# Side-chain changes at the interface of a minibinder with UspA

The target was universal stress protein UspA from a Clostridiaceae bacterium: MNTYRSVLVCVTQQKSCERLIKAGAGLKRKDGTLYVIHVTKENWNFVDNHKDGKALEYLYNQAKSHGADLTILNSDKIPETIAQFAQHYEIELIIAGEGPKGSDNLFIKRLSSLLEGTETEIQIIPS

The starting design was a helical minibinder of 69 residues: DNVIKKYRKELIEIAKLLKEGKKEEAKKKIRKLIKKMVKEFKDSEVIFLILRLFYGPITPDEFLKIIKQ

Predicted structure:
Amino acid sequence: MNTYRSVLVCVTQQKSCERLIKAGAGLKRKDGTLYVIHVTKENWNFVDNHKDGKALEYLYNQAKSHGADLTILNSDKIPETIAQFAQHYEIELIIAGEGPKGSDNLFIKRLSSLLEGTETEIQIIPS
Amino acid sequence: DNVIKKYRKELIEIAKLLKEGKKEEAKKKIRKLIKKMVKEFKDSEVIFLILRLFYGPITPDEFLKIIKQ
């Protein structure tokens, strides 16, 4: 039985998003809402780099196939942007993947700090 | 907020350039517009509509029909 009314999936690499979105969908209540967010520092790669445009389209299709709302944002302050989104939509669970460097991830530490004292939980999905 | 209404004039220009075969000019306007859009807290449906227009399969006439509603 799913326990969360709102789940936010954080995707940093579009091609690996399916595993994370499935995890979020599986943890969400049947009547809950699934959100997918991708925050990038530079957005014009979607048009100038055909591969990046196709990767983004894949992310969109994966989110849509699970009934998720997809948000793409440009920001240099990625953890802050995600925390603001989570507070705005009253997210109960944030799902993020493991970083390339393994278990010590400054992004996750910063995000956890920003959400300290809130009811928002963070789960890291191993690669 | 309706992102289409906010950027309707720019969206129409992009479609017209593509109808005229001016793909590089359209690309420059698309780049500028997407850069603005990704800074907003809005659903990204319009961005994907633009990408489907630029790479296919949406034709300029189909795109114009959607944005001029």

The site on UspA comprised a loop from W44 to N49, a helix face from H50 to K64, a strand from D69 to N74, and a helical patch of Q84, F85, H88 and Y89. Every statement about binding rests on a prediction of the interface, with structures and outcomes alike computed rather than measured. Each variant was made from, and compared with, the working design, meaning the best obtained up to that point. Mutations always refer to the binder.

## F41->Y/K42->G

The first variant changed two loop residues, whose original contacts were unknown because the starting design could not be placed reliably on UspA. The pair was computed to be favorable and was kept. G42 formed a backbone-to-backbone hydrogen bond with target I72, while Y41 grazed target T71 and L73. The altered loop may have fitted the strand more easily, though neither mutation was tested alone.

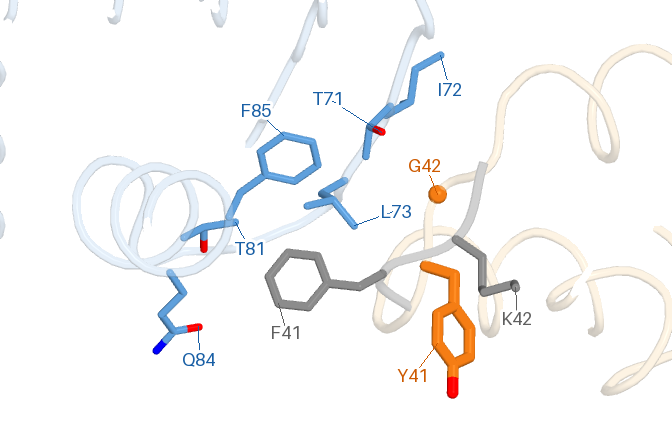
F41->Y/K42->G near target T71, I72, L73 and F85, with old side chains gray, new ones orange and target residues blue. Dashes in these pictures mark polar contacts in a single prediction; a bond that most other predictions lack is treated as absent in the text.

## S44->A

In helix 3, binder S44 lay against target L70 and hydrogen-bonded to its backbone. Alanine here was expected to give a stronger binder, and it entered the working design. A44 still rested on L70, now with a hydrogen bond between the two backbones, and binder I47 and L51 gained contacts with target L56 and V47, respectively. A small nonpolar side chain probably suited this close approach to a leucine.

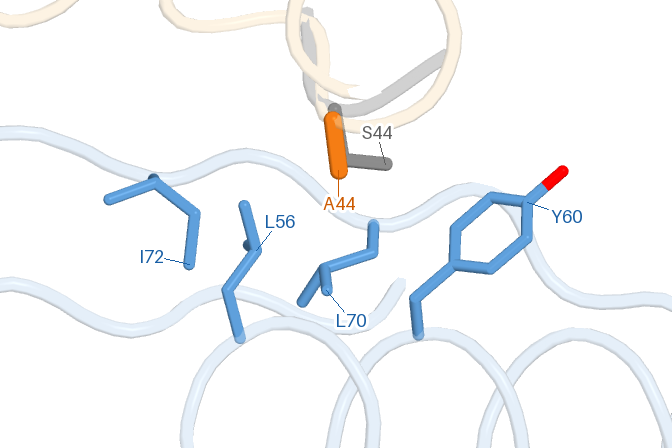
S44->A among target L56, Y60, L70 and I72.

## F48->N/Y55->S

Two aromatic residues of helix 3 became small and polar. F48 had covered target L56, E57 and Y60, and Y55 had hydrogen-bonded to the backbone of target V47. The change was computed to be highly unfavorable and was discarded. No reliable binding arrangement remained, plausibly because the helix had lost support at two points at once.

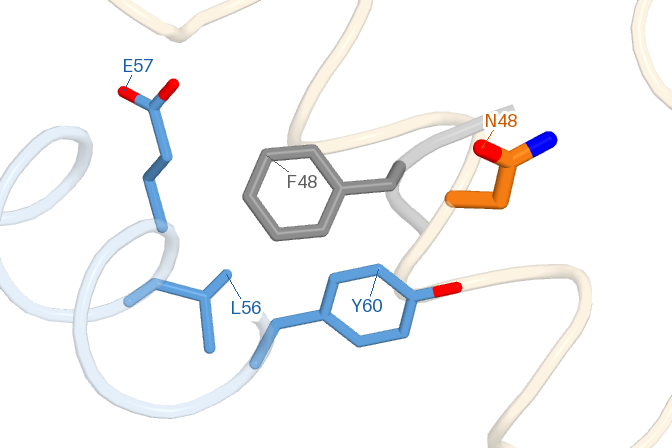
F48->N beside target L56, E57 and Y60.

## K39->Y/Y55->H

Binder K39, in helix 2, had packed against and hydrogen-bonded to target N74, while Y55 reached the backbone of target V47. With tyrosine and histidine in their places, the variant was expected to be a weaker binder and was set aside. Y39 preserved both interactions with N74, but H55 only brushed V47, and binder V38 stopped packing against N74. The missing hydrogen bond at position 55 may explain part of the cost.

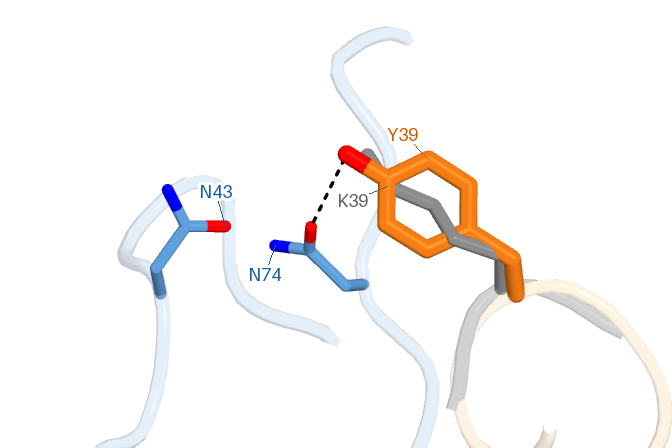
K39->Y with the target's N43 and N74.

## I34->L

Binder I34, which rested on target F46 from helix 2, was exchanged for its isomer. Predicted binding was essentially unchanged, so isoleucine stayed. L34 met the same ring, suggesting that this nonpolar contact did not depend on where the side chain branched.

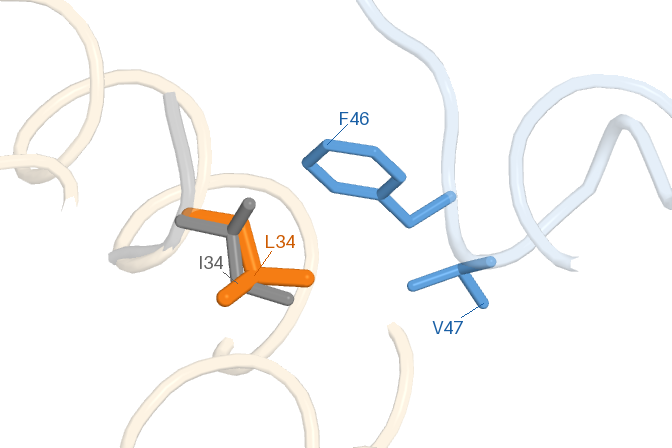
I34->L next to target F46 and V47.

## D43->N/F48->I

Near the start of helix 3, binder D43 had only skimmed target L70, whereas F48 lay across target L56, E57 and Y60. Their joint replacement was computed to be favorable and was carried forward. Both new residues kept the same partners. Binder A44 and E45 gained contacts with target Y60, although E45 lost its salt bridge to target K64 and approached the like-charged D69. Removing an acid near D69, or fitting a smaller hydrophobe beside Y60, could have helped.

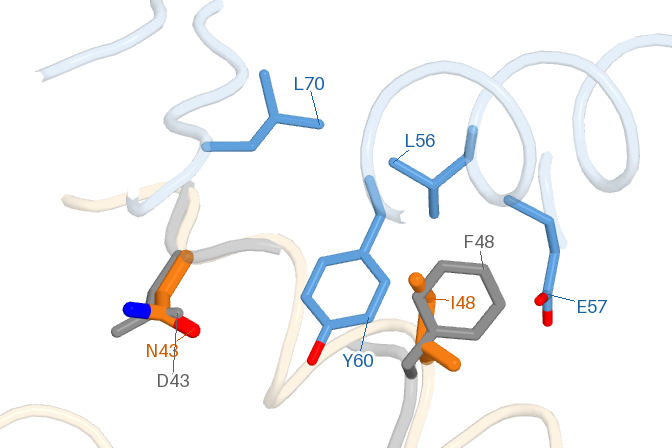
D43->N/F48->I with target L56, E57, Y60 and L70.

## D1->S/V38->F

The binder's terminal D1 had no persistent partner, while V38 in helix 2 held target N74 through packing and a backbone hydrogen bond. A weaker binder was expected from these mutations, and the variant was dropped. F38 reached target F46, I72 and N74, but its backbone bond disappeared, as did the hold of binder K39 on N74. In this sequence, accommodating the ring seemingly disturbed the pairing with the strand.

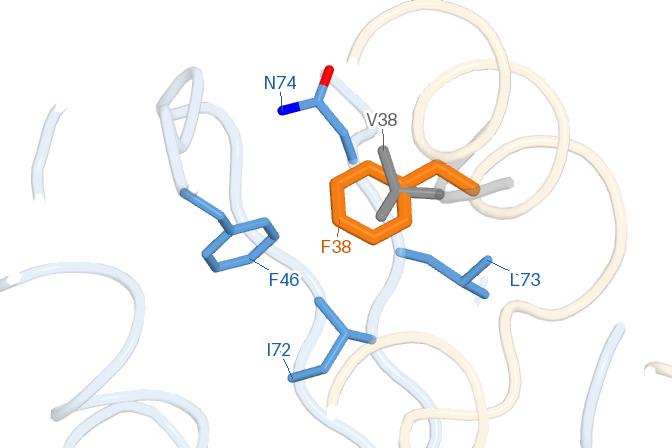
V38->F near target F46, I72, L73 and N74.

## L51->I

Binder L51 in helix 3 had leaned on target F46 and V47. The switch to isoleucine was computed to be neutral and was not adopted. I51 touched target F46 and G53, and binder I30 and V38 gained nonpolar contacts, while binder A44 and E45 lost interactions with target Y60. These gains and losses may have cancelled.

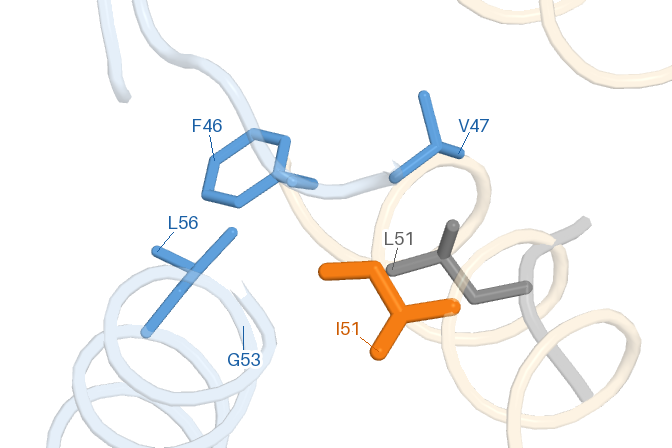
L51->I among target F46, V47, G53 and L56.

## I34->Q/G42->L/E45->R

Before this triple mutation, I34 touched target F46, G42 paired with the backbone of target I72, and E45 packed against and hydrogen-bonded to target Y60. The combination was computed to be unfavorable, leaving the working design as it was. Q34 bonded to the backbone of target W44 and F46, L42 retained the strand pairing, and R45 kept only the packing. Binder V38 and K39 both lost hydrogen bonds to target N74, which the new bonds to the loop apparently did not repay.

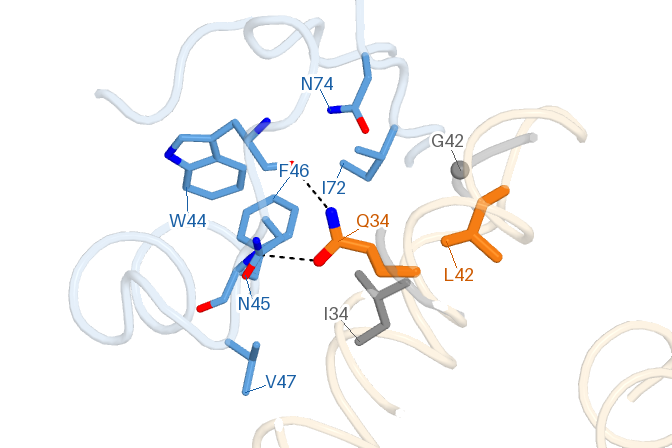
I34->Q/G42->L with target W44, N45, F46 and I72.

## R31->K/K39->Y

In helix 2, R31 had lain against target V47 and formed a salt bridge with target D48, and K39 had hydrogen-bonded to target N74. The variant replacing both was expected to bind more weakly and was rejected. K31 reproduced the arginine's contacts, whereas Y39 touched N74 without a hydrogen bond, and binder A44 parted from target Y60. Tyrosine at 39 had now appeared in two unfavorable variants, making it a suspect, though an unproven one.

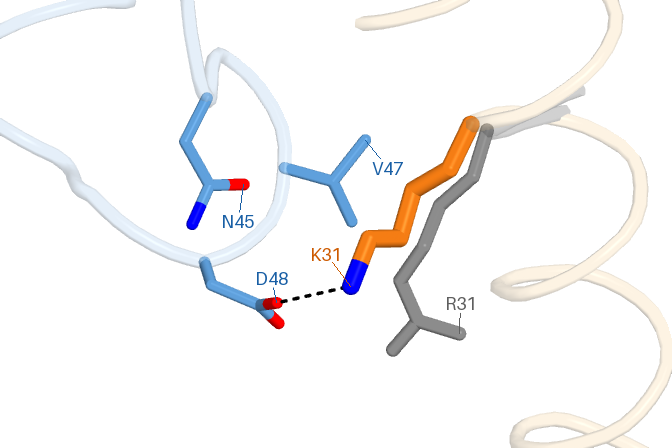
R31->K beside target N45, V47 and D48.

## A44->K/I48->Q/L51->Y

These mutations made the inward face of the interface more polar along helix 3. A44 had contacted target Y60 and L70, I48 target L56, E57 and Y60, and L51 target F46 and V47. The variant was expected to be a much weaker binder and went no further. The binder shifted on the target, with K44 scarcely reaching L70, Q48 retaining only Y60, and Y51 lying on F46 and G53. Backbone bonds to target L70 and I72 were lost, perhaps because lysine could not fit where alanine had.

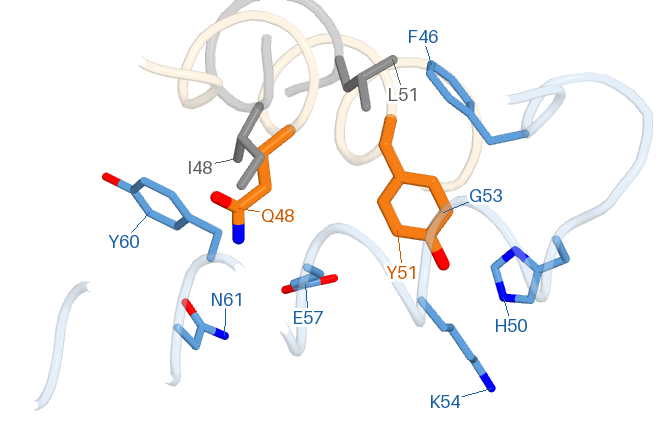
I48->Q/L51->Y near target F46, G53, E57 and Y60.

## G42->K/I48->L

Lysine returned to position 42, where glycine had paired with target I72, and leucine replaced I48 over target L56, E57 and Y60. The computed effect was negligible, and neither mutation was retained. K42 made a backbone hydrogen bond to target T71, and L48 kept the isoleucine's partners. Glycine therefore seemed dispensable in this setting.

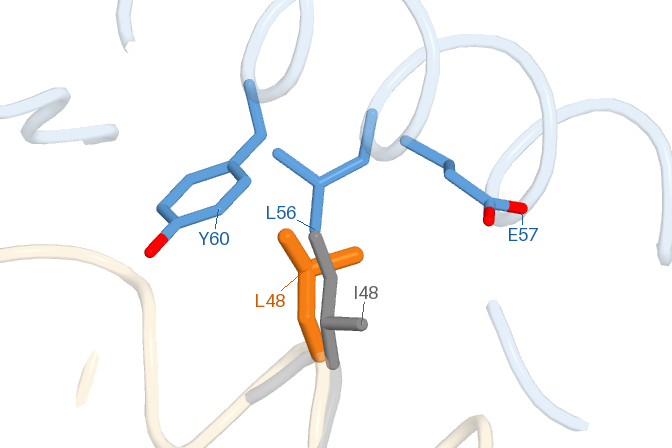
I48->L against target L56, E57 and Y60.

## E45->S/L51->R

Binder E45 had engaged target Y60 while lying near the acidic D69, and L51 had touched target F46 and V47. Serine and arginine left the expected binding about level, so the working design stood. S45 hydrogen-bonded to target D69. R51 lay along target F46 and G53, bonded to the F46 backbone and formed a salt bridge with target E57, while binder I34 lost F46. The new polar bonds may only have offset that loss and the cost of stripping water from arginine.

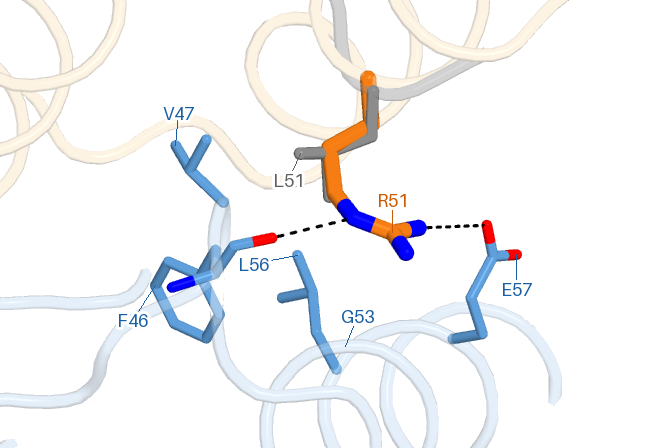
L51->R among target F46, G53, L56 and E57.

## V3->I/V38->F/L51->I

Binder V3 in helix 1 had no lasting target contact, V38 paired with target N74, and L51 rested on target F46 and V47. Mutating all three was computed to be favorable, and this variant became the working design. F38 settled against target W44 and I72 while keeping the backbone bond to N74. I51 contacted target F46, G53 and L56, and binder I30 and Y41 gained packing, although K39 released N74.

V38->F had been unfavorable alongside D1->S, and L51->I neutral alone. Isoleucine at 51 may have let the ring fit without breaking the backbone pairing, though a contribution from I3, still away from the target, could not be excluded.

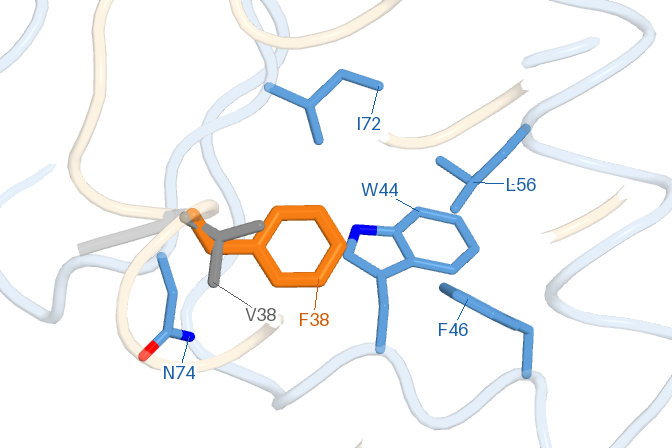
V38->F with target W44, F46, I72 and N74.

## I34->F/F38->Y/I48->Y

I34 had touched target F46, F38 target W44 and I72, and I48 target L56, E57 and Y60. Enlarging all three made no appreciable difference to predicted binding, and the variant was not kept. F34 stayed on F46, and Y38 added packing and a hydrogen bond to the W44 backbone. However, Y48 lost L56, and binder I30 and I50 lost F46. The extra bulk appeared mainly to redistribute contacts.

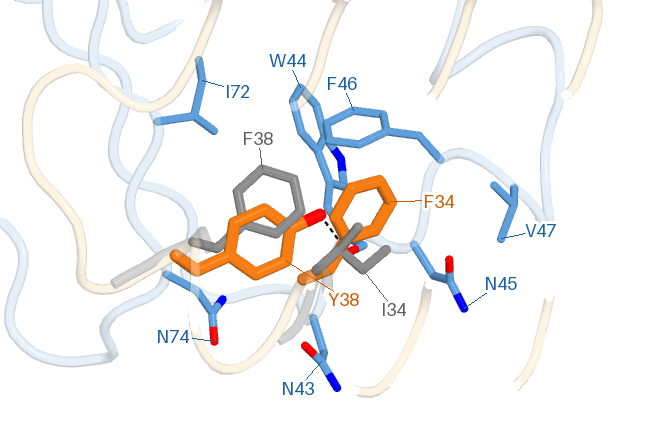
I34->F/F38->Y near target W44, F46, I72 and N74.

## N43->Q/I51->M/Y55->I

In the working design, binder N43 hydrogen-bonded to the backbone of target I72, and I51 touched target F46, G53 and L56. Y55 lay against target F46 and H50 and bonded to the F46 backbone. Replacing the three was computed to be strongly unfavorable, and the variant was abandoned. It could not be positioned with confidence, so no new contacts could explain the result. Isoleucine lacks tyrosine's ring and hydroxyl, making position 55 a plausible contributor.

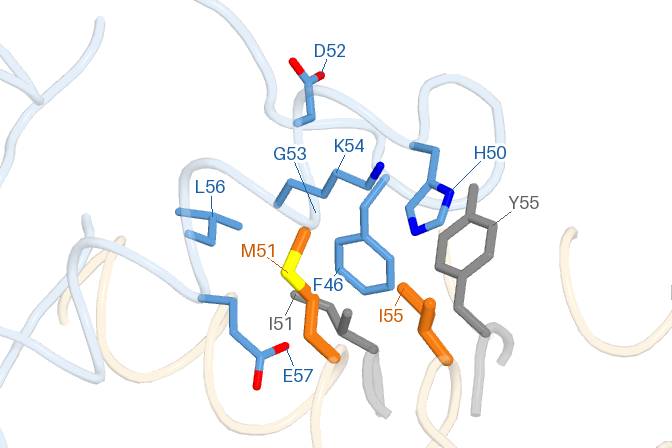
I51->M/Y55->I laid onto the earlier design's pose, near target F46, H50, G53 and L56.

## A44->V

Binder A44 sat against target Y60 and L70 and paired with the L70 backbone. Valine was expected to make a weaker binder, so alanine remained. V44 additionally touched target T71 and I72 but lost the backbone bond. Its branched side chain probably held the main chains apart, at a cost that broader packing did not cover.

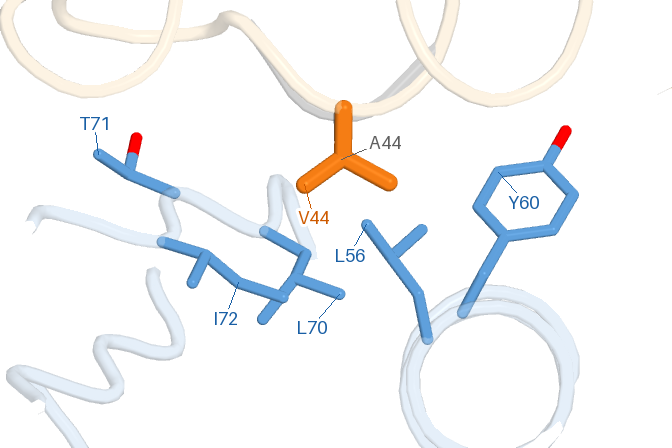
A44->V among target Y60, L70, T71 and I72.

## Y41->Q/I47->V/F54->A

Binder Y41 had nestled among target L73, F85, H88 and Y89, I47 had grazed target F46 and L56, and F54 had covered target V47. With all three made smaller, a far weaker binder was expected, and the mutations were discarded. Q41 only skimmed target T71 and L73, and A54 had no stable partner, although binder V47 now packed against F46 and L56. Losing the two aromatic contacts was the likeliest cause.

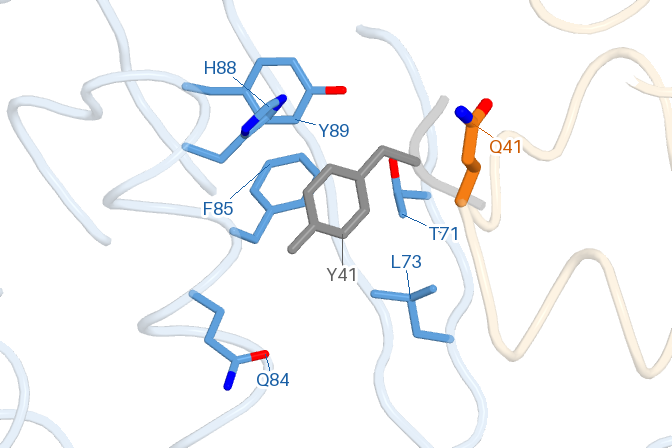
Y41->Q beside target L73, F85, H88 and Y89.

## The resulting design and the preferences of the site

The best design overall carried V3->I/V38->F/F41->Y/K42->G/D43->N/S44->A/F48->I/L51->I. It had a confidently predicted interface and was expected to be a far stronger binder than the starting design.

Its sequence was: DNIIKKYRKELIEIAKLLKEGKKEEAKKKIRKLIKKMFKEYGNAEVIILIIRLFYGPITPDEFLKIIKQ

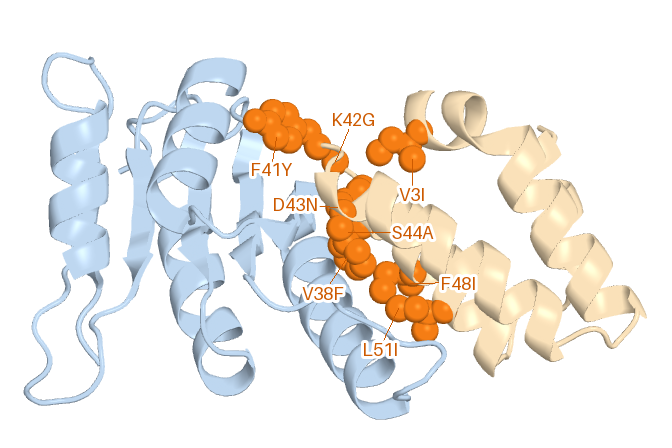
The whole final complex, with the target pale blue, the binder pale orange and side chains differing from the start as orange spheres.

The predictions favored a binder that hydrogen-bonded along the target strand from L70 to N74, using positions 38, 42, 43 and 44. The clearest preference was for alanine at 44, which outperformed both serine and valine in single mutations.

Around this pairing, they favored nonpolar coverage. Binder Y41 occupied the target's L73, F85, H88 and Y89 patch, while binder I30, I34, I50, I51, F54 and Y55 surrounded target F46 and V47. Position 48 suited a sizeable hydrophobe over target L56 and Y60, and phenylalanine at 38 was favored in the company of I51 and I3. Binder R31 and R52 supplied salt bridges to target D48 and E57, respectively.

The predictions disfavored variants that replaced Y41 or Y55, put an amide side chain at 48 or placed tyrosine at 39, although each of these came with other mutations. Extra bulk or polar bonds brought no assured gain, and added packing was best avoided where it cost a backbone hydrogen bond to the strand.